# A minibinder on the surface of an aspartate/glutamate racemase

The binder covers a surface made of an alanine-rich helix, a short strand and the loops around them. The target is an aspartate/glutamate racemase from Alphaproteobacteria, and the 84-residue minibinder meets it mainly through its second and third helices. All structures and binding effects described here are computed, not measured.

Target sequence: MTLGVLMLDTGFRRFPGDIGAPESFSGPVIFERVPQATAGRIVGIADDGFLAPFVAAGHRLIERGATALTTSCGFLIAYQEALAAKLPVPVATSALLLIPTLGQMLPAGKRVGVLTFSAASLSPAHLTAAGAATDTPVIGLPEGGAFQRAIFEQPGEDGFALREAEAVATAKALVAAHAEIGAIVLECTNLSPHRDAIAAAAGCPAYDLWPLVGLITQGRTRDARA

Starting binder: GFSIFGFSPKFSPKELKALKKLARKALKEQSKAFKKLSKDYDKSRKKASKNPNDKKIQKKAKEISKEYNEFAYFYVELALIELA

Folding the sequences together gives this model.
Amino acid sequence: MTLGVLMLDTGFRRFPGDIGAPESFSGPVIFERVPQATAGRIVGIADDGFLAPFVAAGHRLIERGATALTTSCGFLIAYQEALAAKLPVPVATSALLLIPTLGQMLPAGKRVGVLTFSAASLSPAHLTAAGAATDTPVIGLPEGGAFQRAIFEQPGEDGFALREAEAVATAKALVAAHAEIGAIVLECTNLSPHRDAIAAAAGCPAYDLWPLVGLITQGRTRDARA
Amino acid sequence: GFSIFGFSPKFSPKELKALKKLARKALKEQSKAFKKLSKDYDKSRKKASKNPNDKKIQKKAKEISKEYNEFAYFYVELALIELA
């Protein structure tokens, strides 16, 4: 059992817990970068312009021994159906896939809320692709804020504390606006390093892509922090 | 909106404490408006998804989305000041 990760073409610093960081894994993992699939091109993706390159990268990972696939960007939910149809292994593109299942598990009157990299980029079509209601509560990291600049501009320095402060503040705003939230799904894989701080600040569980990685690898590839 | 984090002003400890108190007050004053706008945002996305060819509905959803994102950004900046 080897997990393959479909990688965006990115060079920003990733911290432990990020699916794109090799040190995050306690089991076998391999990576395939998709050339020209930058964060700026994939965040908010609504067309099939990168589908063929991601399918080809999936086949290369399978040839290299991957038996399950995930991605480094939750906006690849847009390709979930097509990747699952075209590749002969289980594929989990995004933590957004958790929304329907978590919703069934929450106490009466509680809903899942989403913390996304960019609310302006997360369309109803992305939610529908995940099987989620299009009125799902959503908040995004500040547009043009430090977190987004770290991903788009790649400043090269350790931005962990500033990214965490923004993620925490954004999570607090989400739950302040929505008393019905009983769990938060972290759409962006770069939020996973801050998962525990987000949950503490929000006062409810936060879920990233890791439960789906555990599911599609039958528990043999896990978050090394756990 | 104009972000105070776009500038690098030096605050004394006393000035920072006062700013945090103002941010906490502003968060409290804006909380009800933010809750209402967030509900309108959720409803507008659902309505737009059900009516993809209705130009009036699509235009309204875009207007609400812009208002929501600007307000959410402002609200998060206040929260950052309070947490500092």

Each variant is made from, and compared with, the working design, meaning the best so far.

## Along the target's alanine-rich helix

Swapping binder Lys35 to Gly, Tyr75 to Phe and Leu83 to Tyr gives much lower predicted affinity. The original residues lie along the target helix, Lys35 against Ala177, Tyr75 against Ala173 and Ala176, and Leu83 against Ala169 and Lys172. The variant has no reliable modelled placement, and no single swap can be blamed.

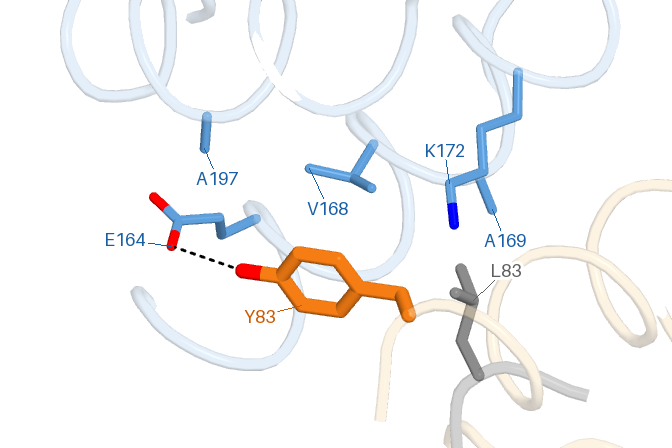
Leu83 to Tyr near target Val168, Ala169 and Lys172, with the old side chain gray, the new one orange and target residues blue. In every panel, a dashed line is a polar contact in that particular model; some don't hold up in repeat predictions, and the text doesn't count them.

With binder Phe34 to Leu, predicted affinity is higher. Both side chains rest on target Ala173 and Ala177, so the gain may come from a smaller, more flexible group fitting these methyl groups better. Leu34 enters the working design.

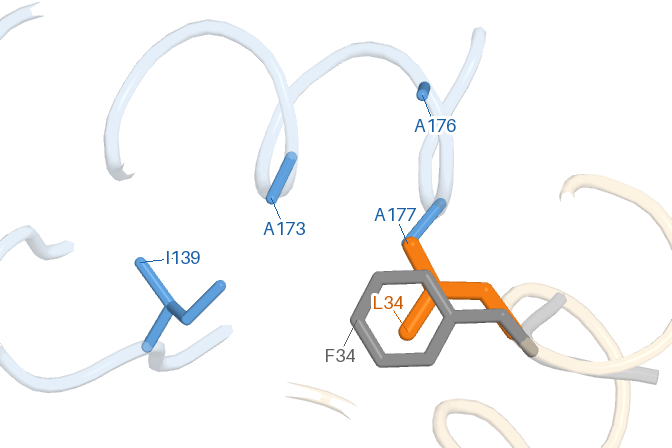
Phe34 to Leu beside target Ala173, Ala176 and Ala177.

Binder Phe5 to Trp leaves predicted affinity about the same. Phe5, in the first helix, has no lasting target contact, and the larger ring only grazes target Leu162. Binder Arg45 also loses touch with target Pro124. The swap is not kept.

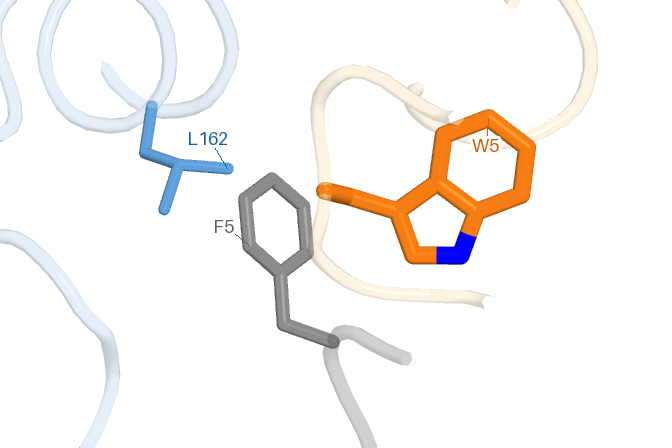
Phe5 to Trp near target Leu162, with the old binder overlaid on the new pose.

## The loop before the target's strand

Predicted affinity is far lower for binder Phe5 to Tyr, Leu34 to Phe and Arg45 to Lys. Tyr5 reaches target Leu162 and Ala165, while Phe34 undoes the earlier swap. Lys45 keeps arginine's hydrogen bond to the target Thr136 backbone but loses its packing on Pro124 and Val138. Charge alone may not replace arginine's broad, flat tip, though the other swaps cloud this reading.

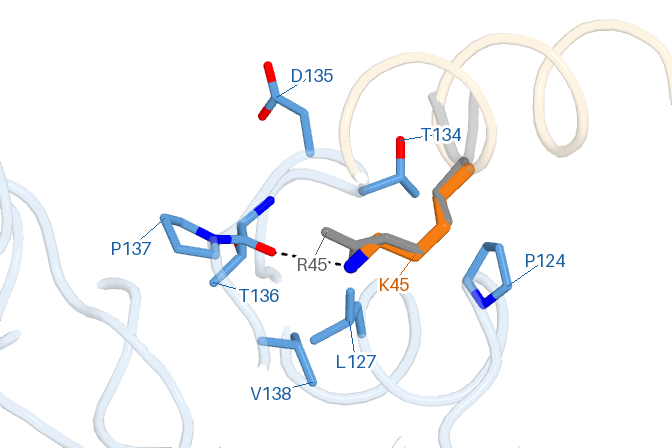
Arg45 to Lys among target Pro124, Thr136 and Val138.

On its own, binder Arg45 to Ile makes predicted affinity much lower. Arginine bridges target Pro124, Val138 and the Thr136 backbone, whereas the isoleucine variant finds no dependable pose. A short, branched hydrocarbon cannot donate that hydrogen bond and probably lacks the reach.

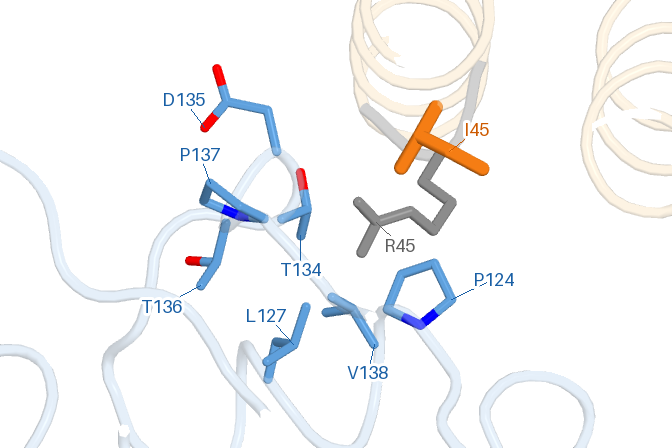
Arg45 to Ile facing target Pro124, Thr136 and Val138.

## The two ends of the interface

Binder Tyr75 to Phe with Leu83 to Ile also has far lower predicted affinity. Phe75 still covers target Ala173 and Ala176, but Ile83 moves from Ala169 to Ala165. Binder Leu34 loses target Ala173 and Arg45 loses Pro124, suggesting that the disturbance spreads across the interface.

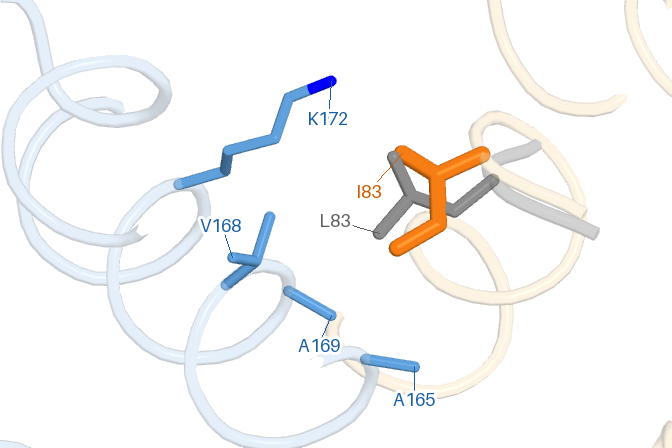
Leu83 to Ile near target Ala165, Val168 and Ala169.

Predicted affinity is lower after binder Phe2 to Trp and Ser49 to Thr. Position 2 makes no stable target contact either way. Ser49 touches target Pro124 and Thr134 and hydrogen-bonds to the latter, while Thr49 keeps only the Thr134 packing. The added methyl may turn the hydroxyl away.

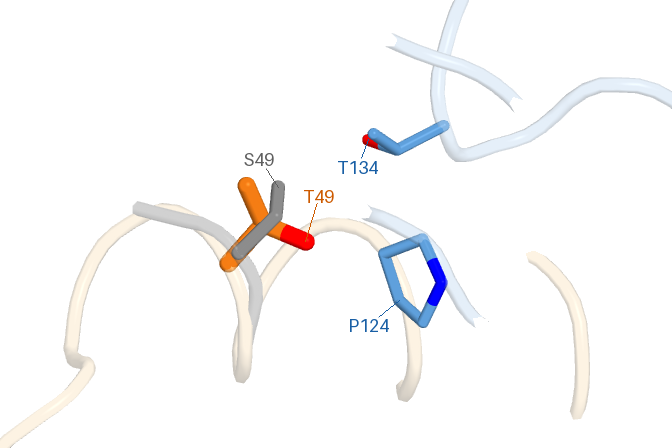
Ser49 to Thr beside target Pro124 and Thr134.

The combination of binder Leu34 to Lys, Glu82 to Phe and Leu83 to His is much lower in predicted affinity. No trustworthy pose emerges. The swaps put polar groups where leucines covered the target's alanines and remove the acid that paired with target Lys172, and any of them could be costly.

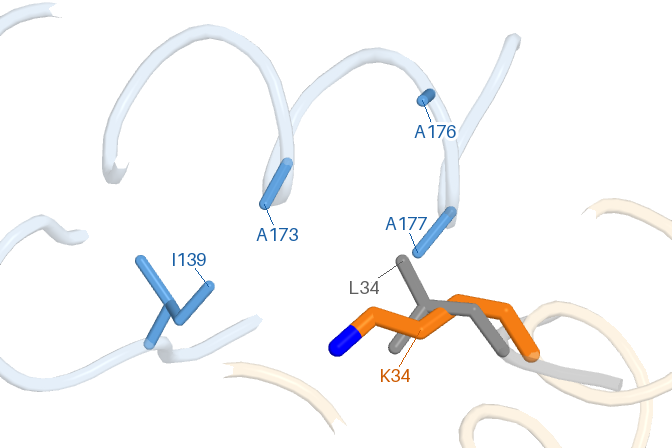
Leu34 to Lys near target Ala173 and Ala177.

Pairing binder Phe5 to Tyr with Glu82 to Gln sends predicted affinity far lower. Tyr5 meets target Leu162, but neutral Gln82 gives up the salt bridge to Lys172, and binder Arg45 and Ser49 both leave target Pro124. The missing charge is a plausible cause, although both Tyr5 variants fare poorly.

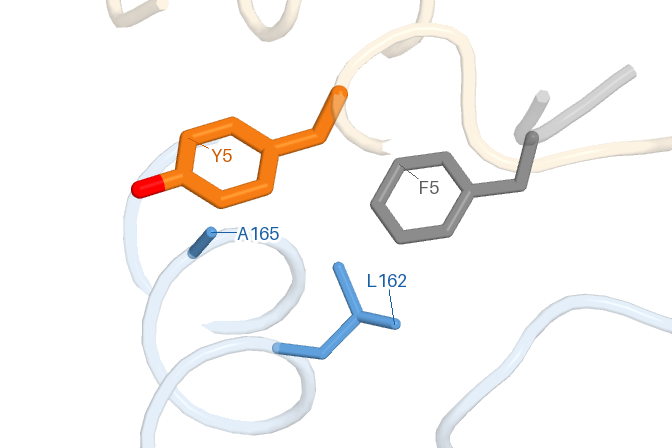
Phe5 to Tyr near target Leu162 and Ala165, with the old binder overlaid on the new pose.

## The strand and the loop beyond it

Binder Ala33 to Pro with Tyr68 to His yields higher predicted affinity. Position 33 stays off the target. His68 only brushes target Val138, whose backbone Tyr68 hydrogen-bonded, and binder Leu34 loses target Ala173. These contacts do not explain the gain. Both swaps join the working design.

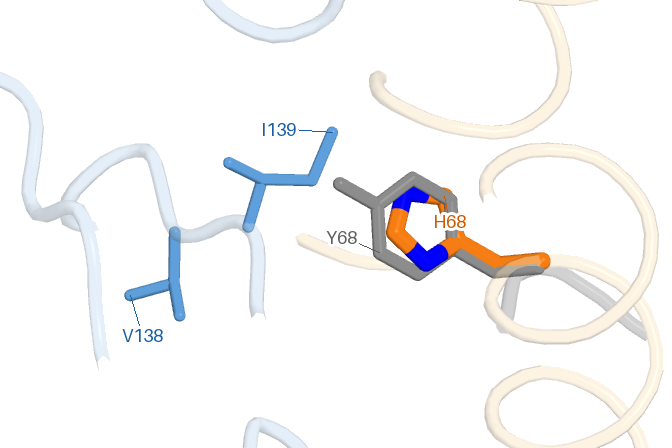
Tyr68 to His beside target Val138 and Ile139.

Predicted affinity is essentially unchanged by binder Gly6 to Glu. Glycine has no steady partner, and glutamate forms a salt bridge with target Arg149. An ion pair at the rim may only repay the cost of shedding water. Gly6 stays.

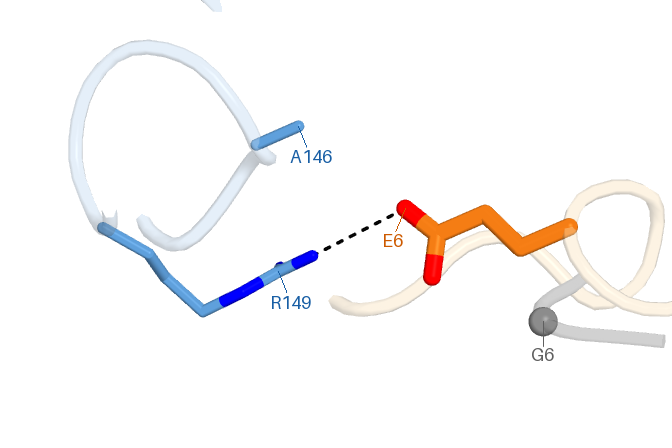
Gly6 to Glu near target Ala146 and Arg149.

For binder Tyr73 to Gln plus Tyr75 to Ala, predicted affinity is far lower. Gln73 retains target Pro142 and adds a hydrogen bond to the Glu143 backbone. Ala75, however, scarcely reaches Ala173 and abandons Ala176, which binder Lys35 also loses. Removing the ring from these small target residues is the likelier cause.

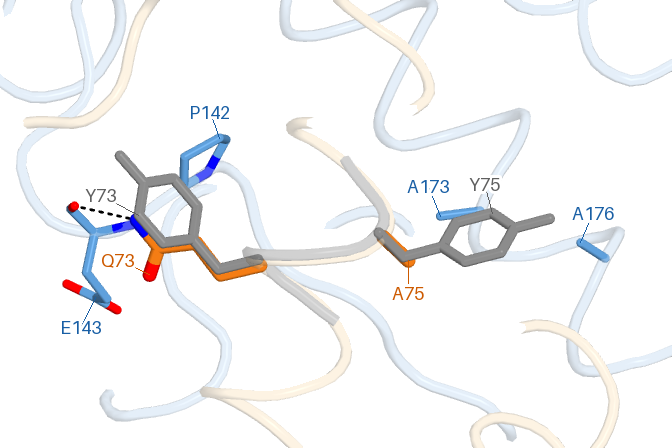
Tyr73 to Gln and Tyr75 to Ala, with target Pro142, Glu143, Ala173 and Ala176.

## Across the face, from helix to loops

Binder Asp42 to Ala, Val76 to Tyr and Ala79 to Phe together give much lower predicted affinity. Position 42 still touches target Asp135. Tyr76 keeps Ala169 but trades Pro142 and Thr170 for Lys172 and Ala173, while Phe79 loses Ala169. The binder shifts, gaining target Ala120 and Thr134 contacts as its Lys35 and Ser38 leave the far end of the target helix. The rings probably do not fit where small residues allowed a close approach.

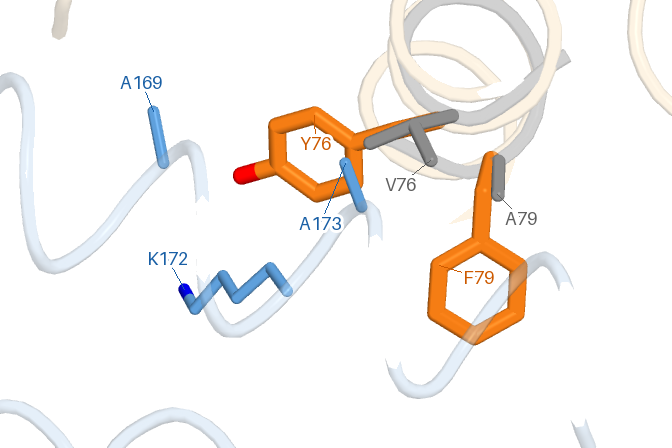
Val76 to Tyr and Ala79 to Phe near target Ala169, Lys172 and Ala173, with the old binder overlaid on the new pose.

Predicted affinity is higher with binder Lys39 to Arg, Ala61 to Tyr and Tyr73 to Lys. Position 39 remains away from the target, but Tyr61 reaches target Pro124, which alanine did not, and aromatic rings often pack well on proline. Lys73 keeps the Pro142 contact and adds a hydrogen bond to the Glu143 backbone. Either gain could matter, and all three swaps are carried forward.

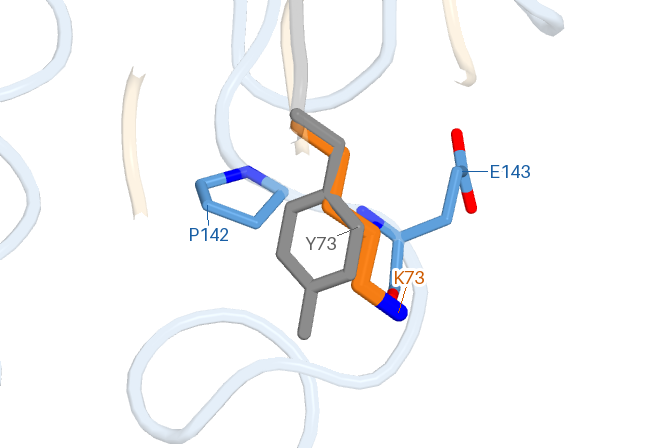
Tyr73 to Lys beside target Pro142 and Glu143.

Changing binder Arg45 to Asn and Ala72 to Val results in lower predicted affinity. Asn45 retains target Pro124 and a hydrogen bond to the Thr134 backbone but loses Thr136 and Val138, again suggesting that reach matters. Val72 sits on Ile139 as alanine did. Elsewhere, binder Leu34 gains target Ala176, while Ser38 leaves His178 and Lys73 leaves Pro142.

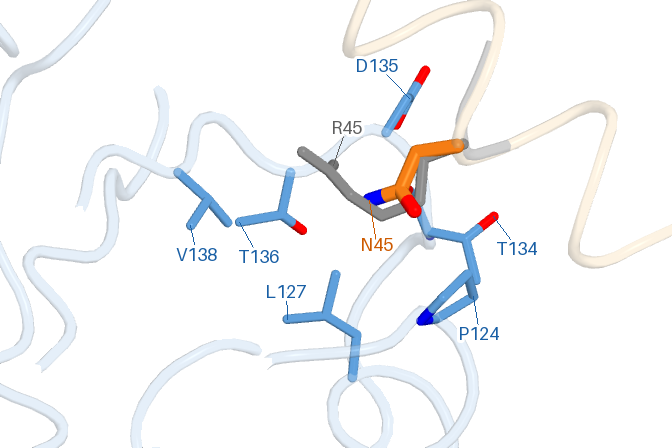
Arg45 to Asn among target Pro124, Thr134, Thr136 and Val138.

The variant with binder Leu34 to Val, Lys46 to Met and Leu83 to Tyr has lower predicted affinity. Val34 still meets target Ala177. Met46 lies against Thr134 and Asp135 but cannot form lysine's salt bridge with Asp135. Tyr83 leaves Val168 and Ala169 and just skims Lys172, whose salt bridge with binder Glu82 disappears. Binder Lys35 loses target Ala176 too. Both lost ion pairs and poorer packing may contribute.

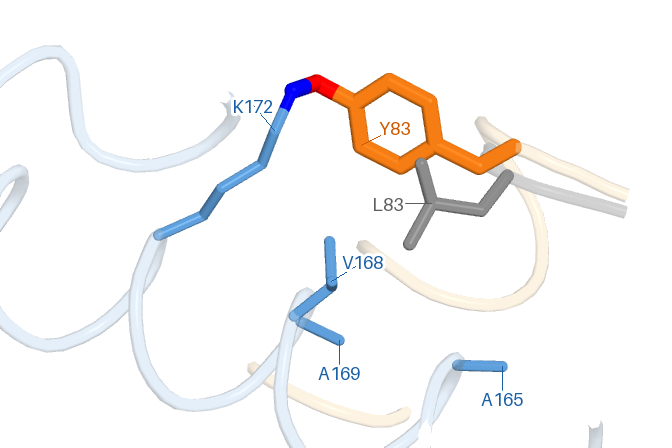
Leu83 to Tyr near target Val168, Ala169 and Lys172.

Binder Asp42 to Ala with Phe71 to Leu makes little difference to predicted affinity. Ala42 touches target Asp135 as aspartate did, and position 71 has no steady target contact. Removing an acid beside another acid brings no evident benefit here, so neither swap is kept.

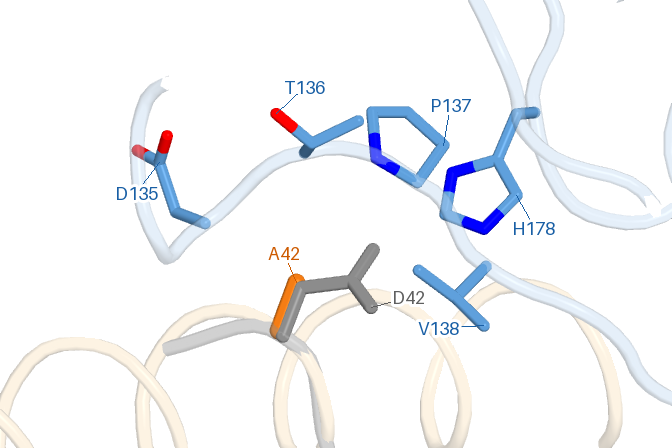
Asp42 to Ala near target Asp135 and Pro137.

## The whole interface

The best design carries Ala33 to Pro, Phe34 to Leu, Lys39 to Arg, Ala61 to Tyr, Tyr68 to His and Tyr73 to Lys. Its predicted affinity is far higher than the starting binder's, and its interface is confidently modelled.

Final binder: GFSIFGFSPKFSPKELKALKKLARKALKEQSKPLKKLSRDYDKSRKKASKNPNDKKIQKKYKEISKEHNEFAKFYVELALIELA

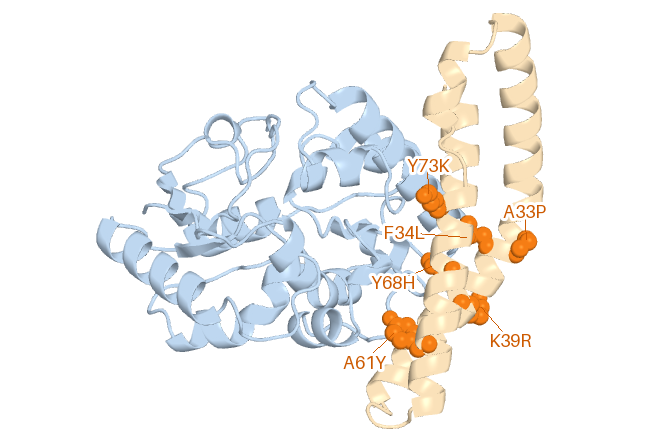
The final complex, with the target pale blue, the binder pale orange and side chains that differ from the start as orange spheres.

Along the target helix, the predictions favor close nonpolar packing: binder Leu34 on target Ala177, Tyr75 over Ala173 and Ala176, small Val76 and Ala79 against Ala169, and leucines at 80 and 83. Binder Glu82 complements target Lys172.

At the loops, they favor packing combined with polar contacts. Binder Arg45, the clearest single requirement, spans target Pro124 and Val138 while bonding to the Thr134 and Thr136 backbone. Binder Lys46 pairs with target Asp135, Ser49 and Tyr61 cover Pro124, and Lys73 reaches Pro142 and the Glu143 backbone.

The predictions argue against replacing binder Arg45 and, on evidence from combined swaps, against rings at 76 and 79, changes to Tyr75 or Leu83, and uncharged residues at 46 or 82. Extra rim contacts from the binder's first helix bring no predicted gain.